The target is a DUF7674 domain-containing protein from Erysipelotrichaceae: MYDYGKAITILITRFPSLGIIYNIEEDFYEGLPYVFYEQVFTTYIINKAKEYNESKLSDIFDFVEDMLENGDDDTKNLIEVAVIESLFLDSQYTWDDESLTKFYGKLTKTSFQNCV

The starting binder is a nanobody (VHH): QVQLQESGGGLVQPGGSLRLSCAASGFTVSNFPMSWVRQAPGEGREWVSDIGLGDGNTYYADSVKGRFTIARDNVKNTLYLLMDSLKSDDTAVYYCARHGGRRDGGGGYIYWGQGTQVTVSS

Here is the predicted structure of the unmutated complex.
Amino acid sequence: MYDYGKAITILITRFPSLGIIYNIEEDFYEGLPYVFYEQVFTTYIINKAKEYNESKLSDIFDFVEDMLENGDDDTKNLIEVAVIESLFLDSQYTWDDESLTKFYGKLTKTSFQNCV
Amino acid sequence: QVQLQESGGGLVQPGGSLRLSCAASGFTVSNFPMSWVRQAPGEGREWVSDIGLGDGNTYYADSVKGRFTIARDNVKNTLYLLMDSLKSDDTAVYYCARHGGRRDGGGGYIYWGQGTQVTVSS
């Protein structure tokens, strides 16, 4: 079970390059996983999509699916709101754009469709 | 139309207590994760406390754990920060924040109140 209180640590352990960003602006992100996931993690996802880095996108959406499956309720809401909904609303990637959505797991697809 | 208005700040002696309020309009407080964040003069922002959805788990910075309590009243649609055993280091402007949720016509942003001043005078 992923614990919401450790959400930032979980993310930067899995994707260490994001730890550099966290440490530069720690007073802005500490205790605010919604800010970090929405502003930093979704930017990372969009950049990997622009780079056509399919291996990293697969890793990213395996992580997203795992957090939805095995996270506590606050962690699930964090992923759905800060990541999935942000991708739905601000992304040039939509539910009919396979460049990103082809990497979605079942829970991710359901959450994305519920944004409509 | 999301609005947050903090109140309840003031001058207090070390060891004293205060209760901060954050009145919300344009959304239901139990439907969103919410936070208290503070900023001392000349310093960066410092996270204080989070409360989750629904019945809401609570989370605290180490510097306030055991002294501060975050809570909400769904009838009054208000977030609270109960502060006990106040120290001079707690002097700051305190802001409430509503974290990301479904967009209300603008991106998935954090909404901030105007802040309320807490001064712990020695």

The site is mostly helical, with aromatic and aliphatic side chains set among many acidic ones. In the starting complex, the binder's framework residues Val37, Arg45 and Trp47 cover target Phe28, Glu30, Gly31 and Leu32. Pro33 of CDR1 and His99 of CDR3 both rest against target Tyr34, and Ile110 of CDR3 meets target Val35. From CDR2, Leu53 and Tyr59 engage target Tyr4, Gly5, Asp74 and Asn77. Numbering runs sequentially along each chain and follows no antibody scheme.

All the complexes here are computed models, so each binding outcome is a prediction rather than a measurement. Each design applies one or more swaps to the baseline, the best binder so far, and is ranked against it.

R103K ranks about level with the baseline. Binder Arg103, in CDR3, only grazes target Glu85, and lysine holds no lasting contact. The swap preserves the positive charge and gives up very little, which probably explains the tie. Arg103 stays.

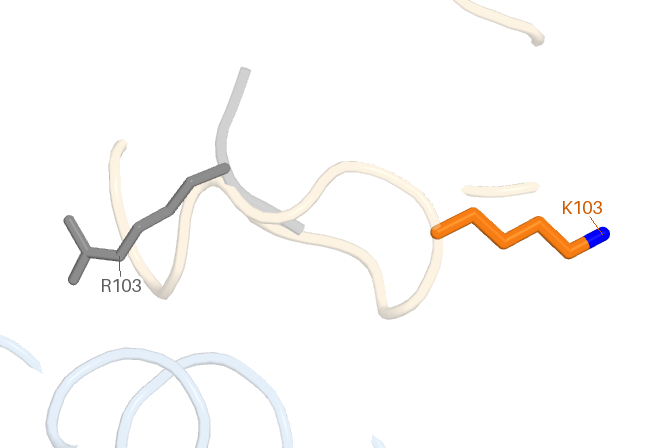
R103K, with no target residue near enough to draw; close-ups show the old side chain in gray, the new one in orange and any target residues in blue. Dashes in these pictures mark polar contacts in a single prediction; the description keeps to bonds found in a majority of the models.

G100S ranks far lower. Binder Gly100, in CDR3, lies lightly against target Tyr34 and Val81, and with serine there the nanobody can no longer be placed reliably on the target. Since so small an addition is enough, the position probably either lacks room for a side chain or needs a backbone shape that glycine adopts most easily.

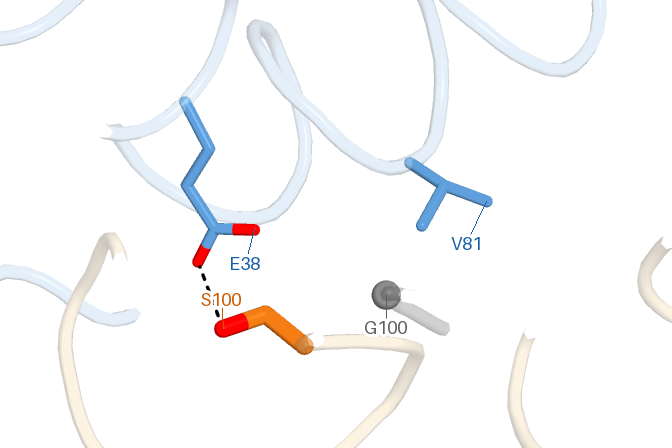
G100S, shown with target Glu38 and Val81.

H99F+G101I is a much poorer predicted binder. In the baseline's CDR3, His99 rests on target Tyr34 while Gly101 brushes target Val81 and Glu85. The variant has no dependable binding mode from which to read new contacts. Phenylalanine keeps a ring but loses histidine's polar nitrogens, and isoleucine puts a branched side chain on a flexible stretch of backbone; either could be responsible.

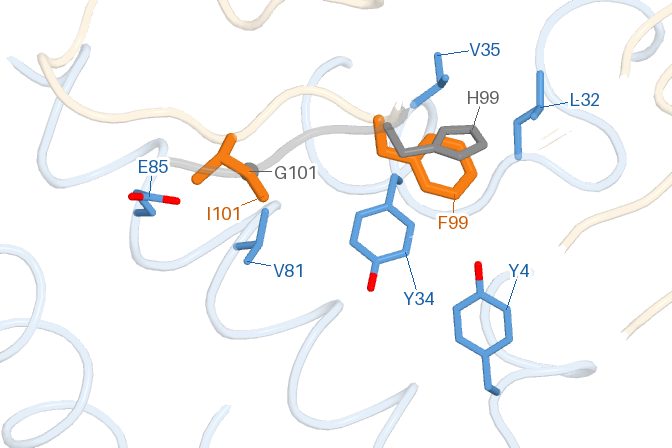
H99F+G101I laid onto the baseline pose, with target Tyr34, Val35, Val81 and Glu85 among the residues drawn.

G52P+R103Y ranks far worse. Binder Gly52, in CDR2, has only a glancing contact with target Asp74, as Arg103 does with target Glu85, yet the variant yields no convincing complex. Proline may distort CDR2 by restricting its backbone, and tyrosine removes a positive charge near an acidic surface. The two effects cannot be separated here.

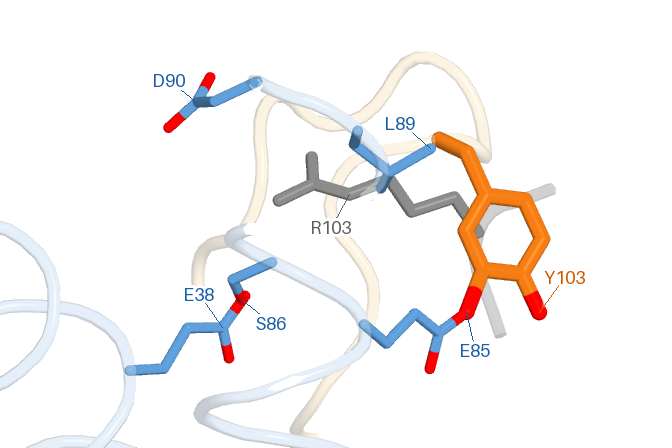
The R103Y swap, with target Glu38, Glu85, Ser86, Leu89 and Asp90.

G106D is predicted to boost binding and becomes the baseline. Binder Gly106, in CDR3, has no persistent partner, whereas aspartate makes faint contact with target Glu85 and Leu89. Those contacts hardly explain the gain, especially as they bring one acid near another. One possibility is that replacing a glycine in a run of four makes the loop less floppy and favors its bound shape.

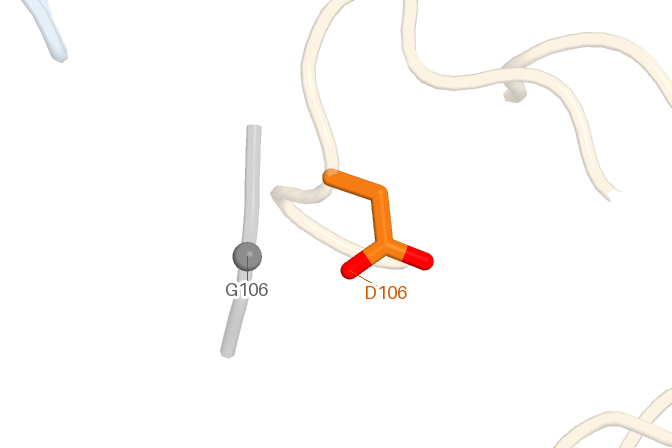
G106D, with the earlier binder laid onto the new pose and no target residue close enough to draw.

H99I+G100L ranks far below the new baseline, in which binder His99 lies against target Tyr34 and the Gly100 backbone hydrogen-bonds to target Asn77. The variant's position on the target is uncertain. Leucine is bulkier than the serine that was already too costly at position 100, so it could account for the drop without any help from the loss of the histidine ring.

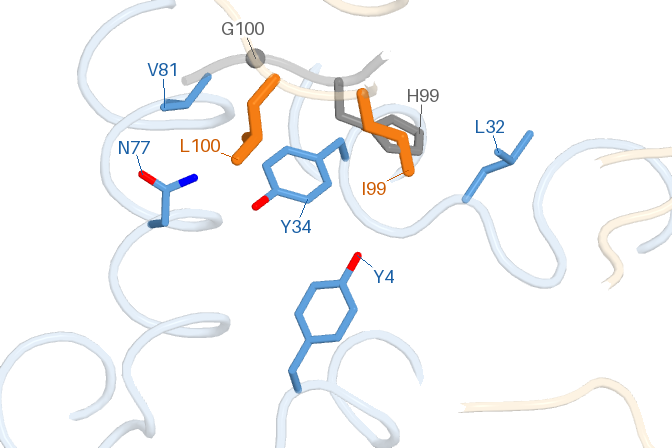
H99I+G100L, shown with target Tyr4, Leu32, Tyr34, Asn77 and Val81.

L53K+Y59N is predicted to diminish binding sharply. In CDR2, Leu53 leans on target Asn77 and hydrogen-bonds through its backbone to target Asp74, while Tyr59 covers target Tyr4 and Gly5. No trustworthy arrangement emerges after the swaps. Lysine might seem suited to an acidic neighborhood, but the pair trades two good packing side chains for more polar ones, which may cost more than the charge can return.

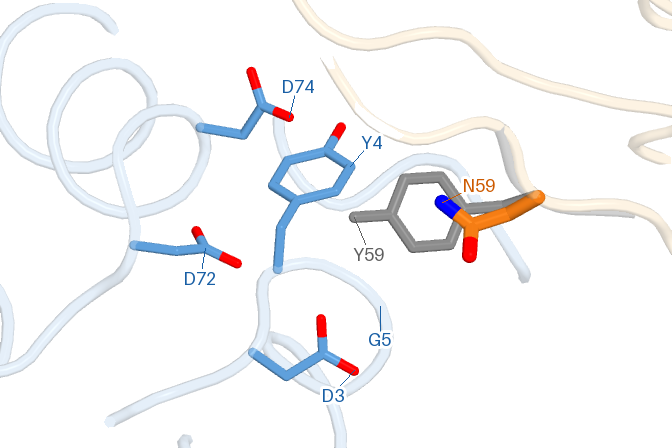
The Y59N swap laid onto the baseline pose, near target Asp3, Tyr4, Gly5, Asp72 and Asp74.

G52R+H99D also ranks far lower. Binder Gly52 sits at the edge of target Asp74 and His99 against target Tyr34, and the variant gives no clear placement to compare with these. Arginine may be too large for the space at position 52 despite the nearby acid. Aspartate at 99 both removes a ring and brings negative charge toward an acidic target.

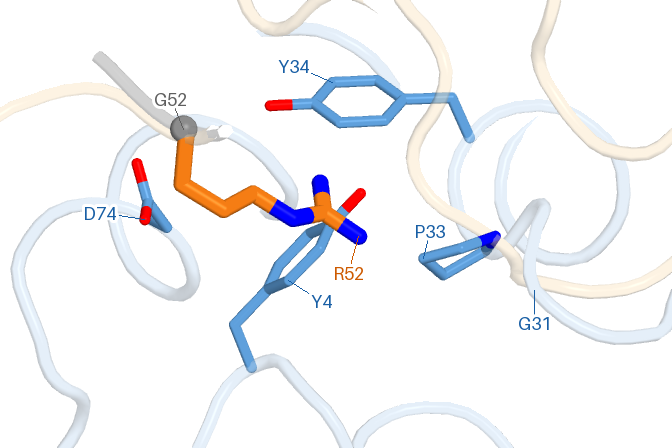
The G52R swap laid onto the baseline pose, with target Tyr4, Gly31, Pro33, Tyr34 and Asp74.

H99Y+G101Y is a far poorer predicted binder. The baseline has binder His99 on target Tyr34 and Gly101 just reaching target Asn77, Val81 and Glu85. With tyrosine at both positions, the model settles on no reliable complex. Two large rings may overcrowd this part of CDR3, though neither can be singled out.

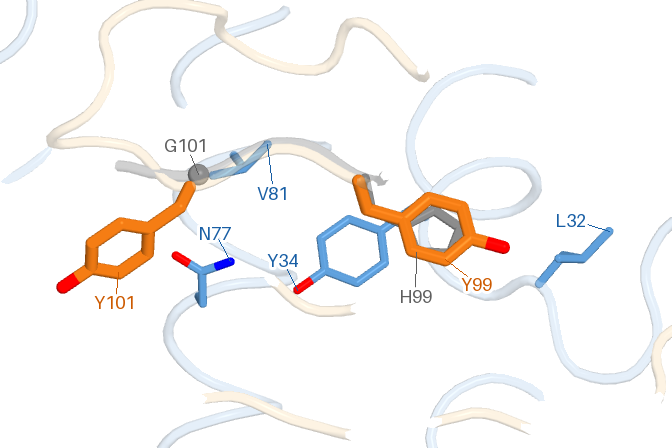
H99Y+G101Y, shown with target Leu32, Tyr34, Asn77 and Val81.

P33H+I110F ranks worse than the baseline. Locally it looks productive: binder His33 keeps proline's contact with target Tyr34, adds packing against target Tyr4 and Asp74, and hydrogen-bonds to that Tyr4. Binder Phe110 meets target Val35 as isoleucine did. However, the nanobody shifts, losing the packing of its Arg102 against target Glu80 and the backbone hydrogen bond from its Gly105 to target Glu85. The larger side chains seem to gain nearby contacts at the expense of the fit along CDR3.

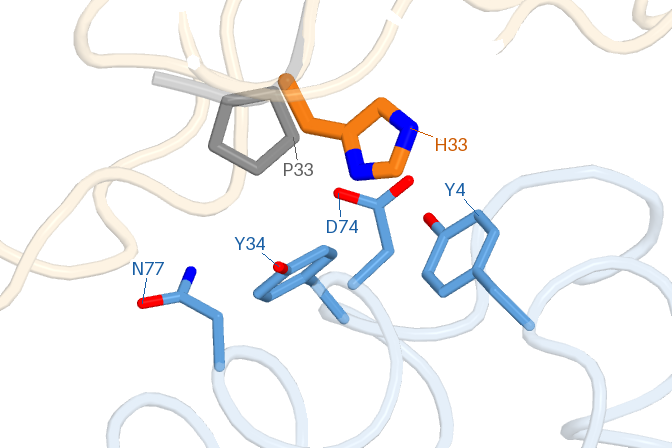
The P33H swap, with target Tyr4, Tyr34, Asp74 and Asn77.

R102F+G105R is predicted to diminish binding. In CDR3, Arg102 lies along target Glu80, forms a salt bridge with it, and makes a backbone hydrogen bond to target Asn77. Phenylalanine manages only light contact with target Asn77, Val81 and Glu85. Binder Arg105 retains glycine's backbone bond to target Glu85 and also reaches target Cys115, packing against it and hydrogen-bonding to its backbone. The likeliest reading is that these additions do not repay the loss of Arg102.

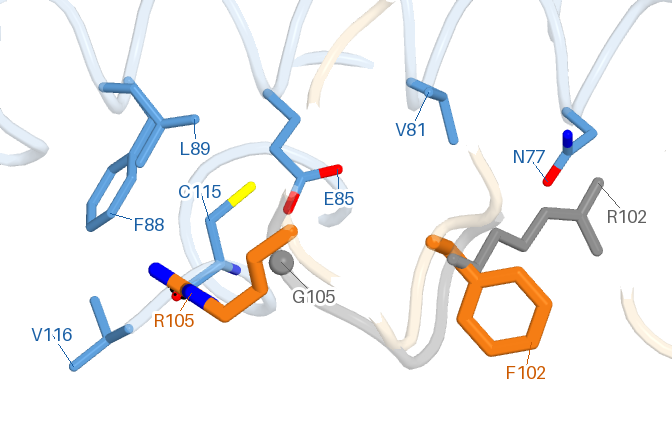
R102F+G105R, with target residues including Asn77, Val81, Glu85 and Cys115.

L53I+G100F ranks much worse. Both original binder residues engage target Asn77, Leu53 by packing and Gly100 through a backbone hydrogen bond, and the variant cannot be positioned with any assurance. A phenyl ring at position 100 is a likely cause given the serine result, though the isoleucine may contribute.

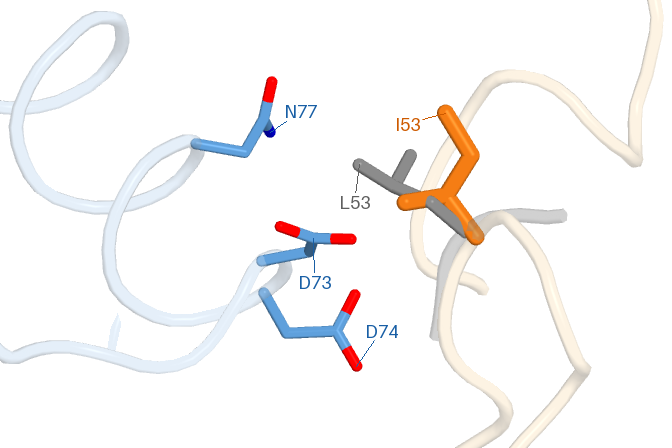
The L53I swap laid onto the baseline pose, beside target Asp73, Asp74 and Asn77.

P33G+L53I is a much poorer predicted binder, again without a well-defined complex. Glycine removes the proline ring that the binder sets against target Tyr34 and may loosen CDR1. Isoleucine moves the side-chain branch closer to the backbone, which could disturb how binder position 53 meets target Asp74 and Asn77. Neither swap is tested alone, so their shares of the loss are unknown.

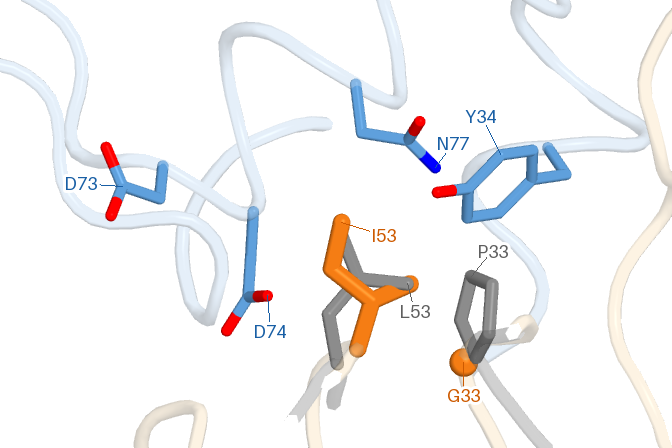
P33G+L53I, shown with target Tyr34, Asp73, Asp74 and Asn77.

Y109K+I110T ranks higher, and both CDR3 swaps join G106D in the baseline. Neither tyrosine nor lysine at binder position 109 holds a steady contact in this comparison, and Thr110 only skims target Tyr34 and Val35 where isoleucine sat firmly on Val35. Elsewhere, binder Arg102 gains a hydrogen bond to target Asn77. The local contacts do not account for the improvement; a subtly reseated loop or added positive charge facing an acidic target might.

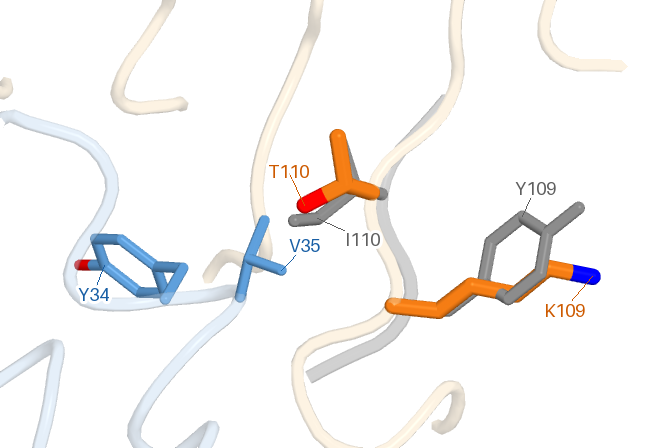
Y109K+I110T, shown with target Tyr34 and Val35.

G107L ranks far lower than this baseline. Binder Gly107, in CDR3, makes a backbone hydrogen bond to target Ser86, which leucine exchanges for packing against target Glu85 and Leu89. Binder Tyr59 gains a hydrogen bond to target Asp74, but Arg102 loses a hydrogen bond and its packing with target Asn77. Glycine probably allows a close backbone approach that is worth more than the added hydrophobic contact.

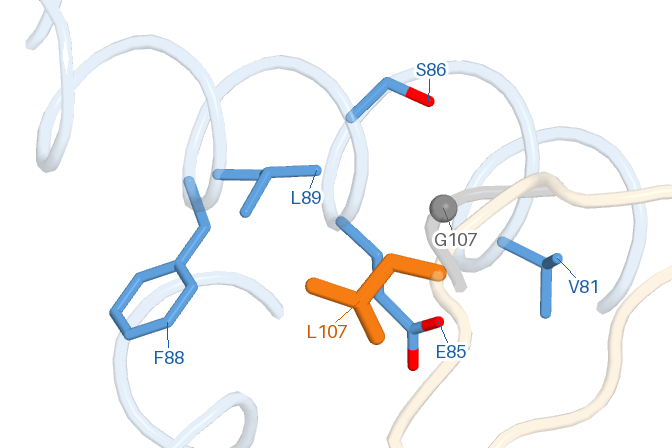
G107L, with target Val81, Glu85, Ser86, Phe88 and Leu89.

N57S leaves predicted binding essentially unchanged. Binder Asn57, in CDR2, is in marginal contact with target Asp74, and the shorter serine has no regular partner. Binder Arg45, Glu46 and Thr110 gain contacts with target Phe28, Asp27 and Val35, respectively. Meanwhile, binder Leu53 and Gly100 lose their backbone hydrogen bonds to the target, and Tyr59 comes off target Gly5. The gains and losses appear to cancel, and the swap is not kept.

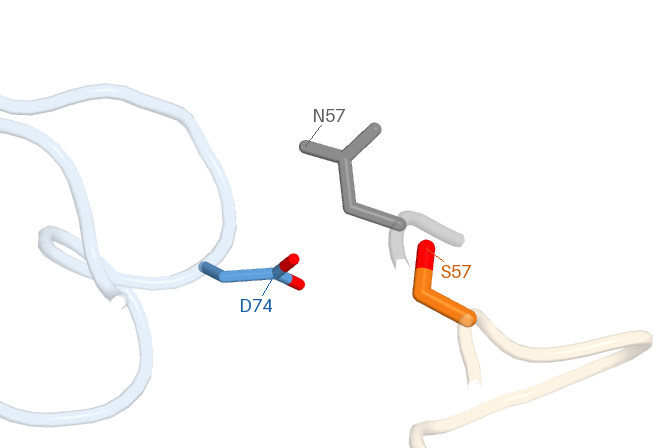
N57S, shown beside target Asp74.

N57K+G101Q is a better predicted binder, and both swaps are carried forward. Binder Lys57 forms a salt bridge with target Asp3 in place of asparagine's slight contact with target Asp74. Binder Gln101 grazes target Asn77 and Val81 much as glycine did, but no longer Glu85. Elsewhere, binder Glu46 comes against target Asp27, while Arg102 gives up a hydrogen bond and packing with target Asn77. The salt bridge is a plausible source of the gain, but the paired swaps leave that unproven. Position 101 can evidently accept a side chain.

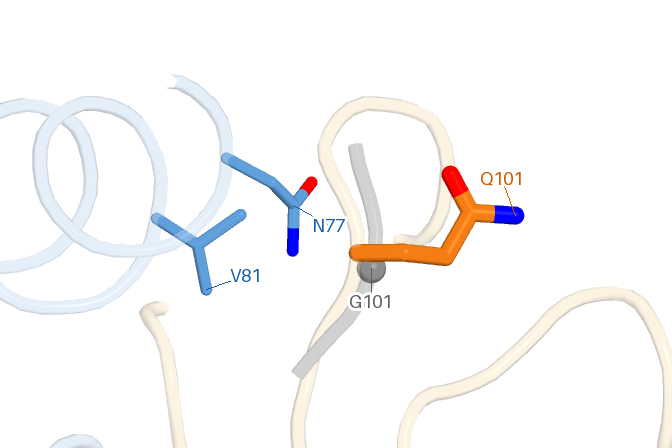
The G101Q swap, with target Asn77 and Val81.

The best design overall is N57K+G101Q+G106D+Y109K+I110T, which ranks far better than the start: QVQLQESGGGLVQPGGSLRLSCAASGFTVSNFPMSWVRQAPGEGREWVSDIGLGDGKTYYADSVKGRFTIARDNVKNTLYLLMDSLKSDDTAVYYCARHGQRRDGDGGKTYWGQGTQVTVSS

Its interface is modeled with confidence. In this complex, binder Lys109 forms a salt bridge with target Glu38, alongside those from binder Arg45 to target Glu25, Lys57 to target Asp3, and Arg102 to target Glu80.

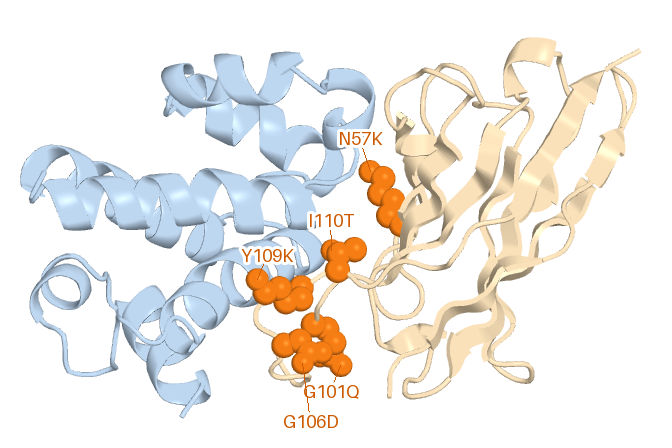
The whole final complex, with the target in pale blue, the binder in pale orange and the side chains that differ from the start as orange spheres.

For this target, the predictions favor a binder that fits closely over the exposed hydrophobic residues and offers long, positively charged side chains to the surrounding acids. Framework Val37, Arg45, Trp47 and Trp112 cover the patch around target Phe28 and Leu32. The compact rings of binder Pro33 and His99 meet target Tyr34, while Leu53 and Tyr59 supply aliphatic and aromatic packing at target Asn77 and Tyr4. Every design altering those four loop residues ranks lower, although each carries two swaps. Arginine at binder positions 45 and 102 and lysine at 57 and 109 provide the salt bridges.

In CDR3, the predictions favor glycine at 100 and 107, where single swaps are very costly, and aspartate at 106, with polar glutamine and threonine accommodated at 101 and 110. On the weaker evidence of paired swaps, they argue against replacing binder Gly52, enlarging positions 33 and 110 together, or exchanging Arg102 for a hydrophobic residue. Extra bulk is best avoided wherever its new contacts come at the cost of CDR3's hold on the target helix running through Asn77, Glu80 and Ser86.